# Fitting a helical minibinder to a nucleotidyltransferase domain

A surface that mixes carboxylates, exposed backbone and hydrophobic side chains poses a chemical problem for any binder. Nonpolar groups benefit from being covered, but polar groups give up water when they are buried and need new partners in return. The target here, a nucleotidyltransferase domain-containing protein from Pseudomonadota, offers such a surface to a helical minibinder of 92 residues.

Target sequence: MTGMDLTPEQGATLQVLLRRFLPGVTVWAYGSRVKGTARPYSDLDLMVFTTPAQSSLVSELREALDESNLPFLVDVLVWDDLPASFHRNIEEKYAVVQEGNENQR

Starting binder sequence: QEFEFIDFEEWVERFAEGNGLKAVVLVLPDMMRELEREIEELEENGEDEEEEEELRELYRRVLRQYREVKPVYRERRPERLERKERRRRRRQ

Modelled complex:
């Protein structure tokens, strides 16, 4: 997971869970791990481009991330729940974690 | 303009349910900065006093919510992290 300050094992864990719960959904990382200011215990901040119909999958993903062997918390925000001004902040610096299908955004 | 809240406090509650308390702590300061910018623009143009006052009232509501939520998030994060660490150690 280049650009997110994750070990290869941590990246693999994340990818398995994202493929399981949100296949075909665009997912970005933002925050300290993308900006290069992260510490080992820093949260991993994710943005998911899910629809309202996928809300239960997002909840299950959050539970799975909390139960995983990742040594830090992972927080998941839904892009369409955010105010437009916050979109601009995230767009300034992010990393692509999972590429979505053609119906993303 | 960009803040179309009928009931801002209810929006915050639902947003927290769907995205967690950290999301609220991150988003509300950004809303305050945007409201400050819009208020400043209205002041410069010297027109629509009603809209200006509506935005100032919303700003105060956003600030109040931020002051209520931030301490709760700061209390809960260490507990969540400790619980996760305990589970991880059991697997080792």
């Amino acid at each position: 997971m280049t650009g997110m300050d994750l070990t290869p094992e941590q990246g693999a864990t994340l990818q398995v869970l994202l493929r399981r719960f949100l296949p075909g959904v665009t997912v970005w990382a933002y925050g300290s791990r993308v900006k290069g200011t992260a510490r080992p215990y820093s949260d991993l901040d994710l943005m998911v481009f899910t629809t309202p119909a996928q809300s239960s999958l997002v909840s299950e993903l959050r539970e799975a991330l909390d139960e995983s062997n990742l040594p830090f918390l992972v927080d998941v925000l839904v892009w369409d729940d955010l105010p437009a001004s916050f979109h601009r902040n995230i767009e300034e610096k992010y990393a692509v974690v999972q590429e979505g299908n053609e119906n993303q955004r | 303009q960009e803040f179309e809240f009928i009931d801002f406090e209810e929006w915050v509650e639902r947003f927290a349910e769907g995205n967690g308390l950290k999301a609220v702590v991150l988003v509300l300061p950004d809303m305050m900065r945007e409201l400050e910018r819009e208020i400043e623009e209205l002041e410069e143009n010297g027109e629509d006093e009603e809209e200006e006052e509506e935005l100032r009232e919303l700003y105060r509501r956003v600030l109040r919510q931020y002051r209520e939520v931030k301490p709760v998030y700061r209390e809960r994060r260490p507990e969540r992290l400790e619980r996760k660490e305990r589970r991880r150690r059991r697997r080792q």

All structures and effects described here come from computational prediction, and none has been measured.

In the starting model, helix 1 of the binder lies beside target Asp81 and Leu82. Helix 2 runs from an acidic cluster on the target (Asp43, Asp45 and Asp75) across its Leu77, Pro83 and Phe86. Helix 3 follows the target segment from Leu65 to Val74. Each mutant carries a single replacement in the binder and is compared with the template, meaning the best design up to that point.

## Helix 2 and the hydrophobic patch

Leu26→Gln is predicted to be a neutral change. The leucine rests against target Phe86, and the glutamine keeps that contact while adding a hydrogen bond to target Tyr30. Binder Asp30 meanwhile stops packing against target Ser85. The new bond may only repay the cost of taking an amide out of water, and the template keeps its leucine.

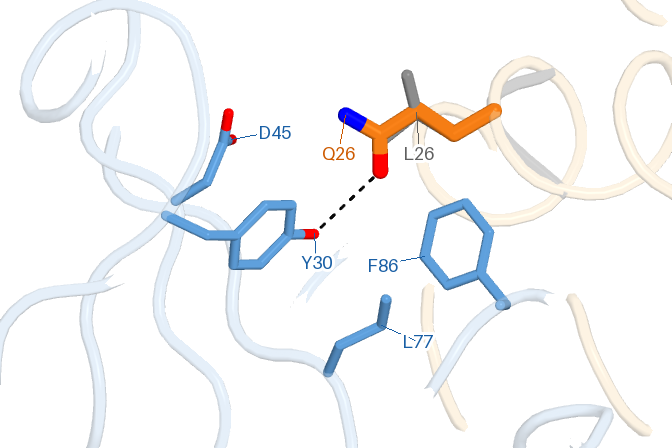
Leu26→Gln near target Tyr30, Asp45, Leu77 and Phe86, with the old side chain in gray, the new one in orange and the target's residues in blue. Each close-up shows one of several predicted models, with close polar atoms joined by dashes; some don't hold up in repeat predictions, and the text doesn't count them.

With Ala23→Ile applied, predicted binding is greatly reduced. Alanine touches only Leu77 of the target, whereas isoleucine also reaches its Met47, Leu82 and Phe86. However, the binder shifts its pose. New packing appears elsewhere, but Gly18 loses its backbone hydrogen bond to target Arg62, and Asn19 loses its bonds to target Val78 and Asp81. The branched side chain seems too bulky to fit without displacing helix 1, so alanine stays.

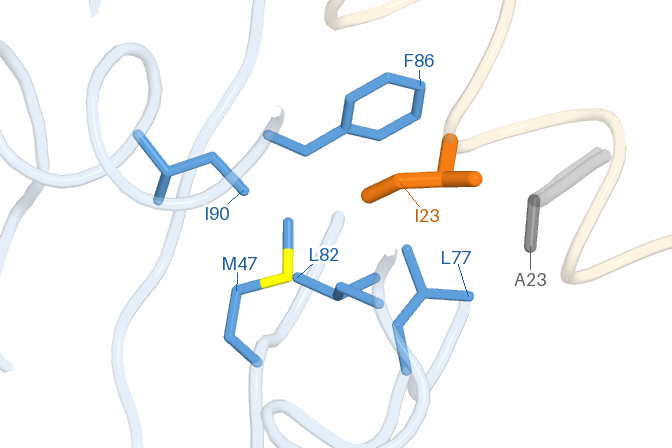
Ala23→Ile among target Met47, Leu77, Leu82, Phe86 and Ile90.

## Helix 3 and the target's loops

With Arg77→Phe, the binder is expected to hold the target far less avidly. The arginine forms a salt bridge with target Asp43 and a hydrogen bond to the backbone of target Tyr41, and a phenyl ring can do neither. The mutant cannot be placed reliably on the target, so its contacts are unknown. The loss suggests that these polar interactions help to anchor the binder, and arginine is retained.

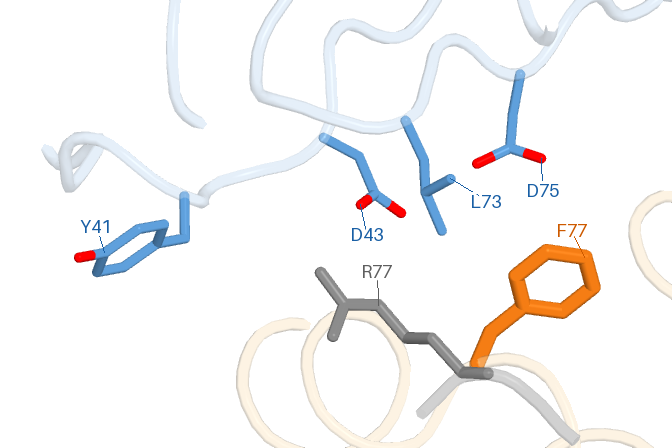
Arg77→Phe, with the mutant laid onto the template's pose, beside target Tyr41, Asp43, Leu73 and Asp75.

For Arg91→Lys, the computed verdict on binding is neutral. Near the end of helix 3, arginine donates hydrogen bonds to the backbone of target Glu67 and Ser68. Lysine keeps the positive charge and the bond to Glu67 but gives up Ser68. That bond apparently contributes little, and the template is unchanged.

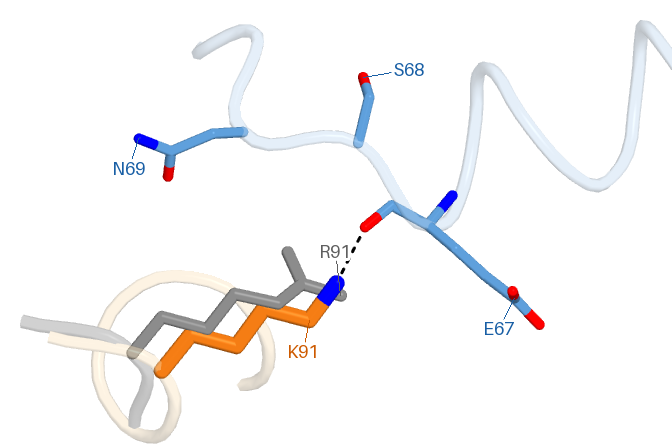
Arg91→Lys next to target Glu67, Ser68 and Asn69.

## Helix 1 beside target Asp81

Gly18→Lys gives what is predicted to be a better binder. Glycine meets the target only through a backbone hydrogen bond to Arg62. Lysine lies against target Asp81 and forms a salt bridge with it, and it is also generally more favorable than glycine in a helix. Elsewhere, binder Lys84 gains contacts with target Asp66 and Phe72, Asn19 loses its bond to target Val78, and Asp30 trades contacts with target Ser85 and Phe86 for packing on Asn89. The charge pair is a plausible source of the gain, though these other changes may contribute. This mutant becomes the template.

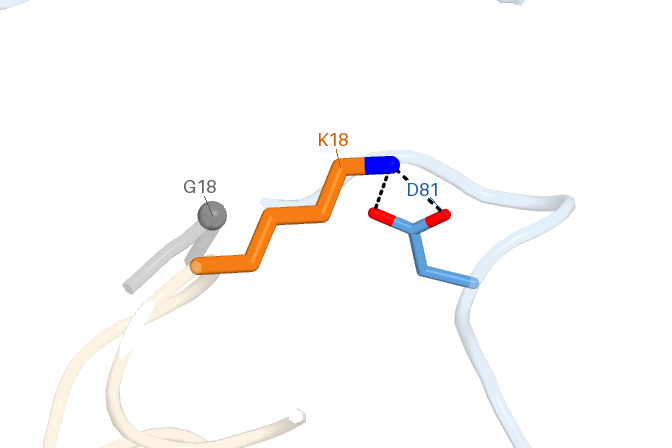
Gly18→Lys beside target Asp81.

With Phe15→Leu applied, modelled binding is enhanced. Phenylalanine packs against target Asp81 and Leu82, while the smaller leucine only grazes them. Binder Asn19 regains its hydrogen bond to the backbone of target Val78, and Lys22 and Arg80 pick up polar contacts with target Asp75 and Val74, respectively. In exchange, Lys18 loses its contacts with target Asp81 in this model, and Met31 leaves target Pro83. Removing the ring may let the neighboring polar groups settle more comfortably. Leu15 joins Lys18 in the template.

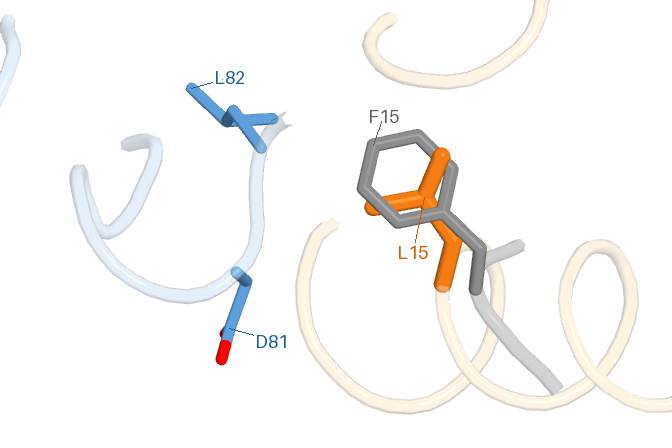
Phe15→Leu beside target Asp81 and Leu82.

With Leu15→Gln, the binder is expected to engage the target less avidly. Glutamine makes a hydrogen bond to the backbone of target Asp81, where leucine makes only glancing contact, so the contacts alone do not explain the decline. One possibility is that the amide pays more to shed its water than the bond returns. Leucine remains.

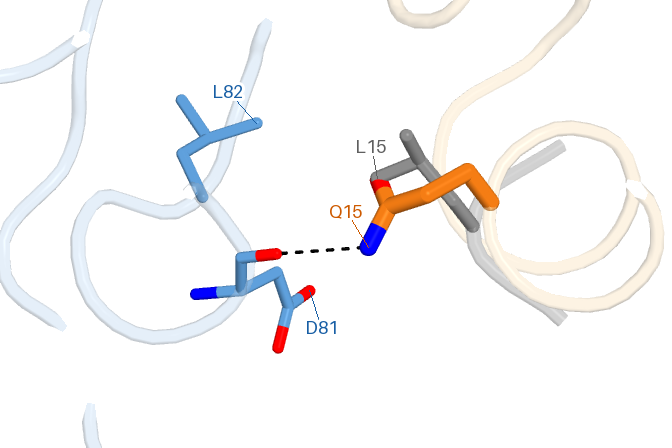
Leu15→Gln beside target Asp81 and Leu82.

## Along the face of helix 3

For the binder's Leu81→Val, the predicted verdict is neutral. Both side chains pack against target Leu73. Binder Lys84 also comes to rest on that leucine while losing its hydrogen bond to the side chain of target Ser68, and Asp30 regains its packing on target Phe86. A shorter aliphatic group appears sufficient here but brings no advantage, so the replacement is not adopted.

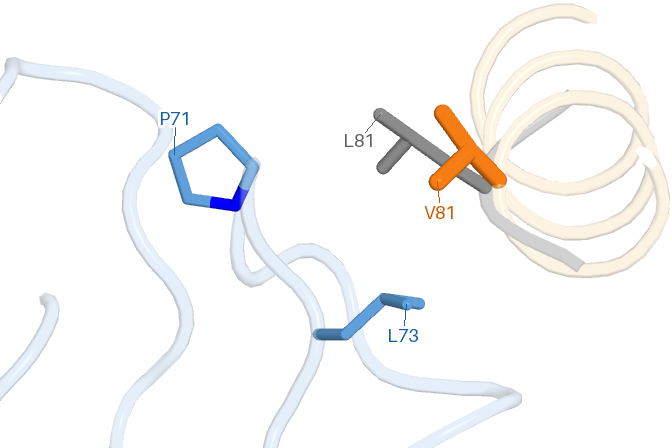
Binder Leu81→Val near target Pro71 and Leu73.

Arg91→Tyr is probably a neutral change, according to the prediction. The arginine's hydrogen bond to the backbone of target Glu67 disappears, and tyrosine finds no lasting partner. Binder Asp30 again settles against target Phe86. Since lysine and tyrosine are both tolerated, position 91 seems to bear little of the load. The template keeps arginine.

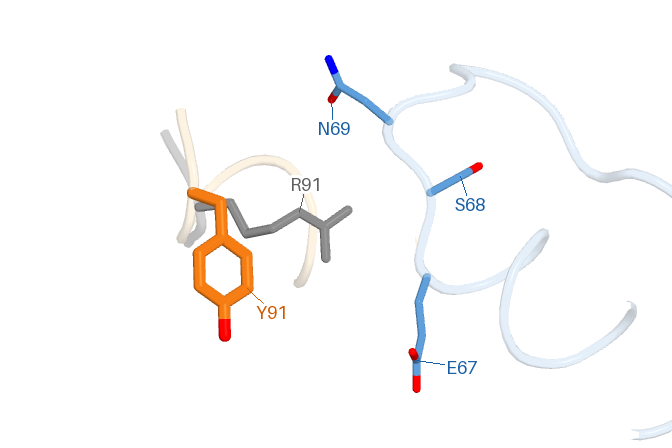
Arg91→Tyr next to target Glu67, Ser68 and Asn69.

## Where helices 1 and 2 meet the target's strands

With Asn19→Leu applied, computed binding is sharply reduced. In the template, asparagine hydrogen-bonds to target Arg62, Asp81 and the backbone of Val78, and also packs against Leu77 and Asp81. Leucine is similar in size and packs against target Leu77, Val78, Asp81 and Leu82, but its side chain cannot form hydrogen bonds. Binder Lys18 recovers its salt bridge to target Asp81 while losing its backbone bond to Arg62. The likely cost is that polar target groups are covered without being given a partner. Asparagine stays.

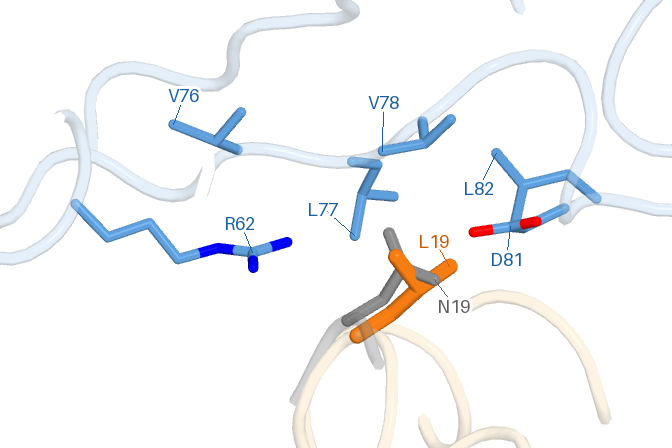
Asn19→Leu among target Arg62, Val76, Leu77, Val78, Asp81 and Leu82.

With Lys22→Arg, the binder is predicted to grip the target more avidly. Lysine already forms salt bridges with target Asp43, Asp45 and Asp75 and packs against Asp75. Arginine preserves all of this and also packs against Asp43, while binder Asp30 gains contact with target Phe86. The broad, flat guanidinium group spreads its hydrogen-bond donors over a wider area than an ammonium group, which probably suits a cluster of carboxylates. Arg22 enters the template alongside Leu15 and Lys18.

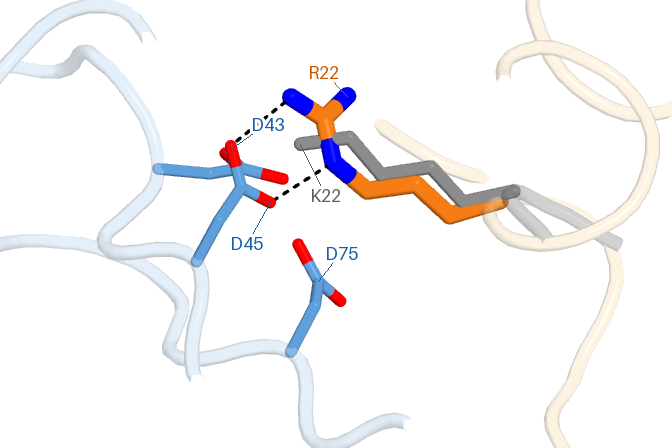
Lys22→Arg at target Asp43, Asp45 and Asp75.

For Val27→Met, the modelled verdict is strongly unfavorable. Valine sits against target Pro83 and Phe86, and methionine keeps those contacts while extending to Leu82. Binder Asp30 stops packing against target Asn89, and binder Leu81 gains contact with target Phe72. These modest changes do not readily account for so large a loss. As at position 23, a larger side chain may crowd a patch that is already closely fitted. Valine is kept.

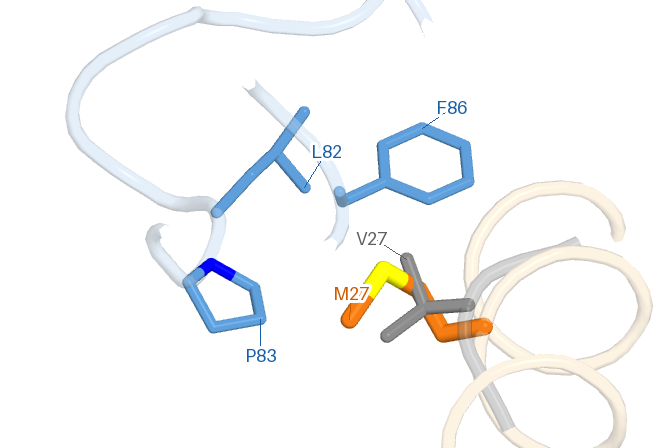
Val27→Met against target Leu82, Pro83 and Phe86.

## The polar surroundings of target Asn89 and Asp81

Arg33→His is expected to make little difference to binding. Arginine only brushes target Asn89, and the shorter histidine has no persistent contact with the target. The position appears to lie at the margin of the interface, and the template is left as it is.

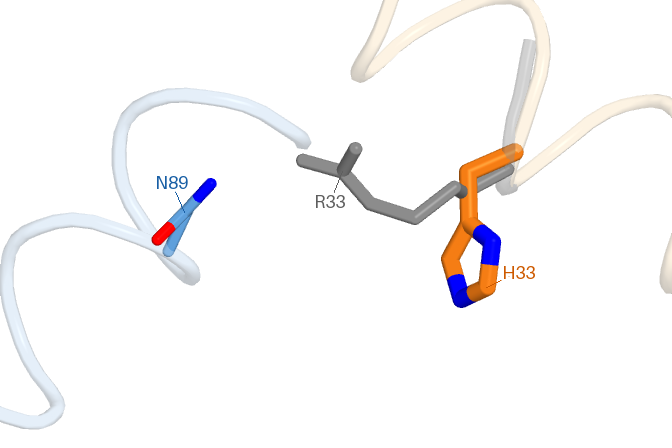
Arg33→His near target Asn89.

With Asp30→Gln applied, predicted binding is maintained. Aspartate packs against target Phe86 and Asn89 and hydrogen-bonds to the latter. Glutamine does the same and also touches target Ser85. Elsewhere, binder Met31 meets target Pro83, and binder Arg88 meets target Leu70. The negative charge seems dispensable, but the added packing brings no clear benefit, so aspartate remains.

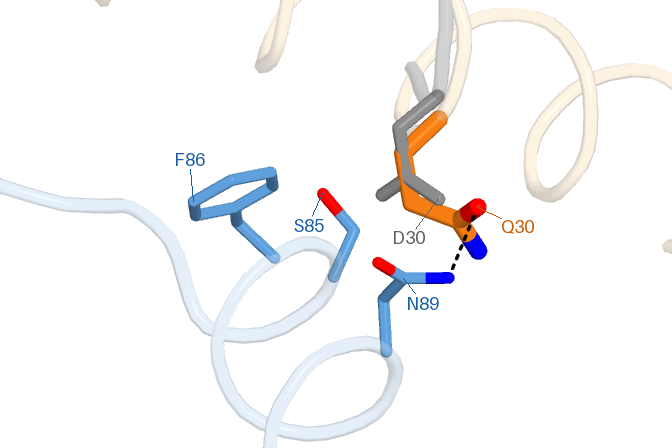
Asp30→Gln beside target Ser85, Phe86 and Asn89.

With Asn19→Gln, the binder is predicted to associate with the target less avidly. Glutamine keeps the hydrogen bond to the backbone of target Val78 and packs against Leu77, Val78 and Asp81. It loses asparagine's bonds to target Arg62 and Asp81, and the backbone bond from binder Lys18 to Arg62 also goes. An extra methylene probably carries the amide out of register with its partners. The loss is smaller than with leucine, consistent with keeping part of the network, and the template retains asparagine.

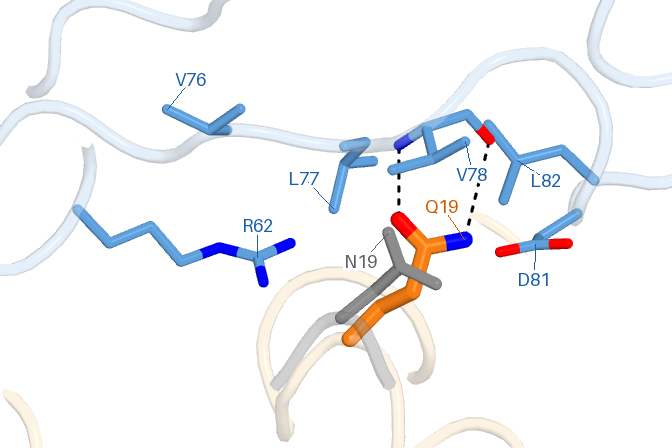
Asn19→Gln among target Arg62, Val76, Leu77, Val78, Asp81 and Leu82.

For Leu15→Arg, the computed verdict is decidedly unfavorable. Leucine lies lightly against target Asp81 and Leu82, and arginine might seem a natural partner for the aspartate. The mutant yields no dependable pose, however, so no contact can be blamed. Taken with phenylalanine and glutamine, the result suggests that this position prefers a nonpolar side chain of moderate size. Leucine stays.

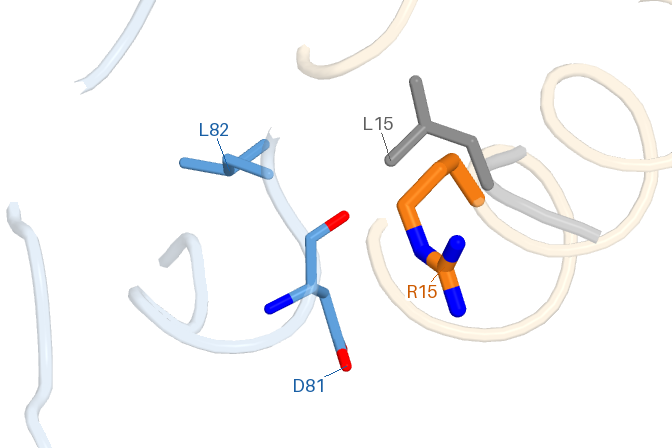
Leu15→Arg beside target Asp81 and Leu82.

Asp30→Ile is predicted to leave binding about the same. Isoleucine gives up the hydrogen bond to target Asn89 but packs against target Ser85, Phe86 and Asn89, and binder Arg88 gains contact with target Leu70. Because acidic, amide and aliphatic side chains fare alike, neither charge nor hydrogen bonding seems essential at position 30. The replacement is not carried forward.

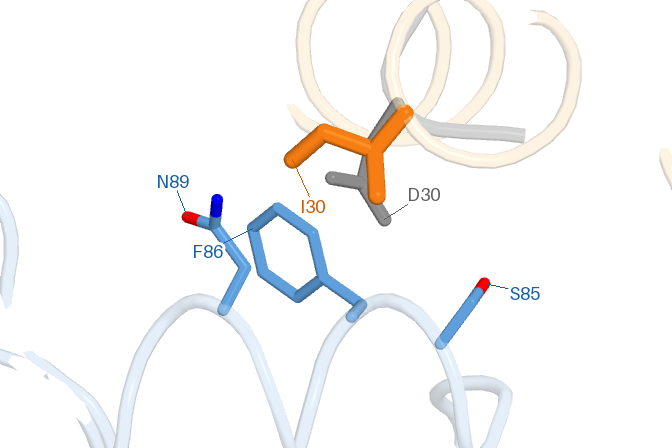
Asp30→Ile beside target Ser85, Phe86 and Asn89.

## The interface as a whole

The best design combines Phe15→Leu, Gly18→Lys and Lys22→Arg. It is predicted to bind far better than the starting design, and its interface is modelled with confidence. In this model, binder Lys18 makes both its salt bridge to target Asp81 and its backbone hydrogen bond to target Arg62.

Final binder sequence: QEFEFIDFEEWVERLAEKNGLRAVVLVLPDMMRELEREIEELEENGEDEEEEEELRELYRRVLRQYREVKPVYRERRPERLERKERRRRRRQ

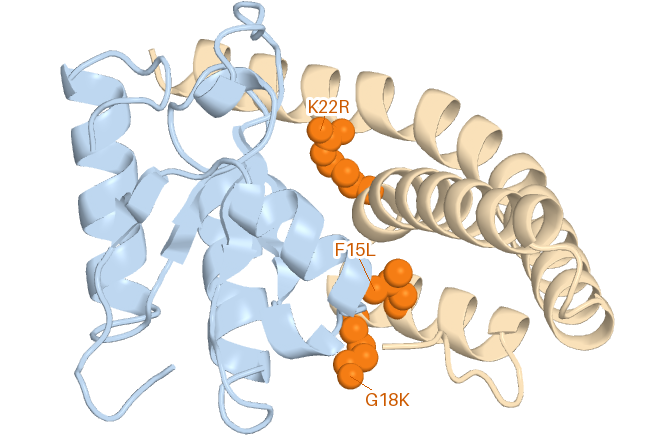
The whole final complex, with the target in pale blue, the binder in pale orange and the side chains that differ from the start as orange spheres.

The predictions favor a binder that meets this target's carboxylates with well-placed positive charges. Arginine at binder position 22 suits the cluster of Asp43, Asp45 and Asp75, arginine at 77 serves Asp43 and the Tyr41 backbone, and lysine at 18 lies within reach of Asp81. Position 19 calls for the short amide of asparagine, which links target Arg62, Val78 and Asp81. Binder Arg80 and Lys84 also make extensive polar contacts along the target's Leu65 to Asp75 segment, although neither is tested by replacement.

At the nonpolar positions, the predictions favor restraint: leucine at 15, and alanine at 23 and valine at 27 over the target's Leu77, Pro83 and Phe86. Binder positions 26, 30, 33, 81 and 91 tolerate the replacements tried. The changes to avoid are added bulk at 23 or 27, a long polar or charged side chain at 15, a longer or nonpolar one at 19, and an aromatic ring in place of Arg77. On this surface, extra contacts are not expected to pay when they disturb the polar network around them.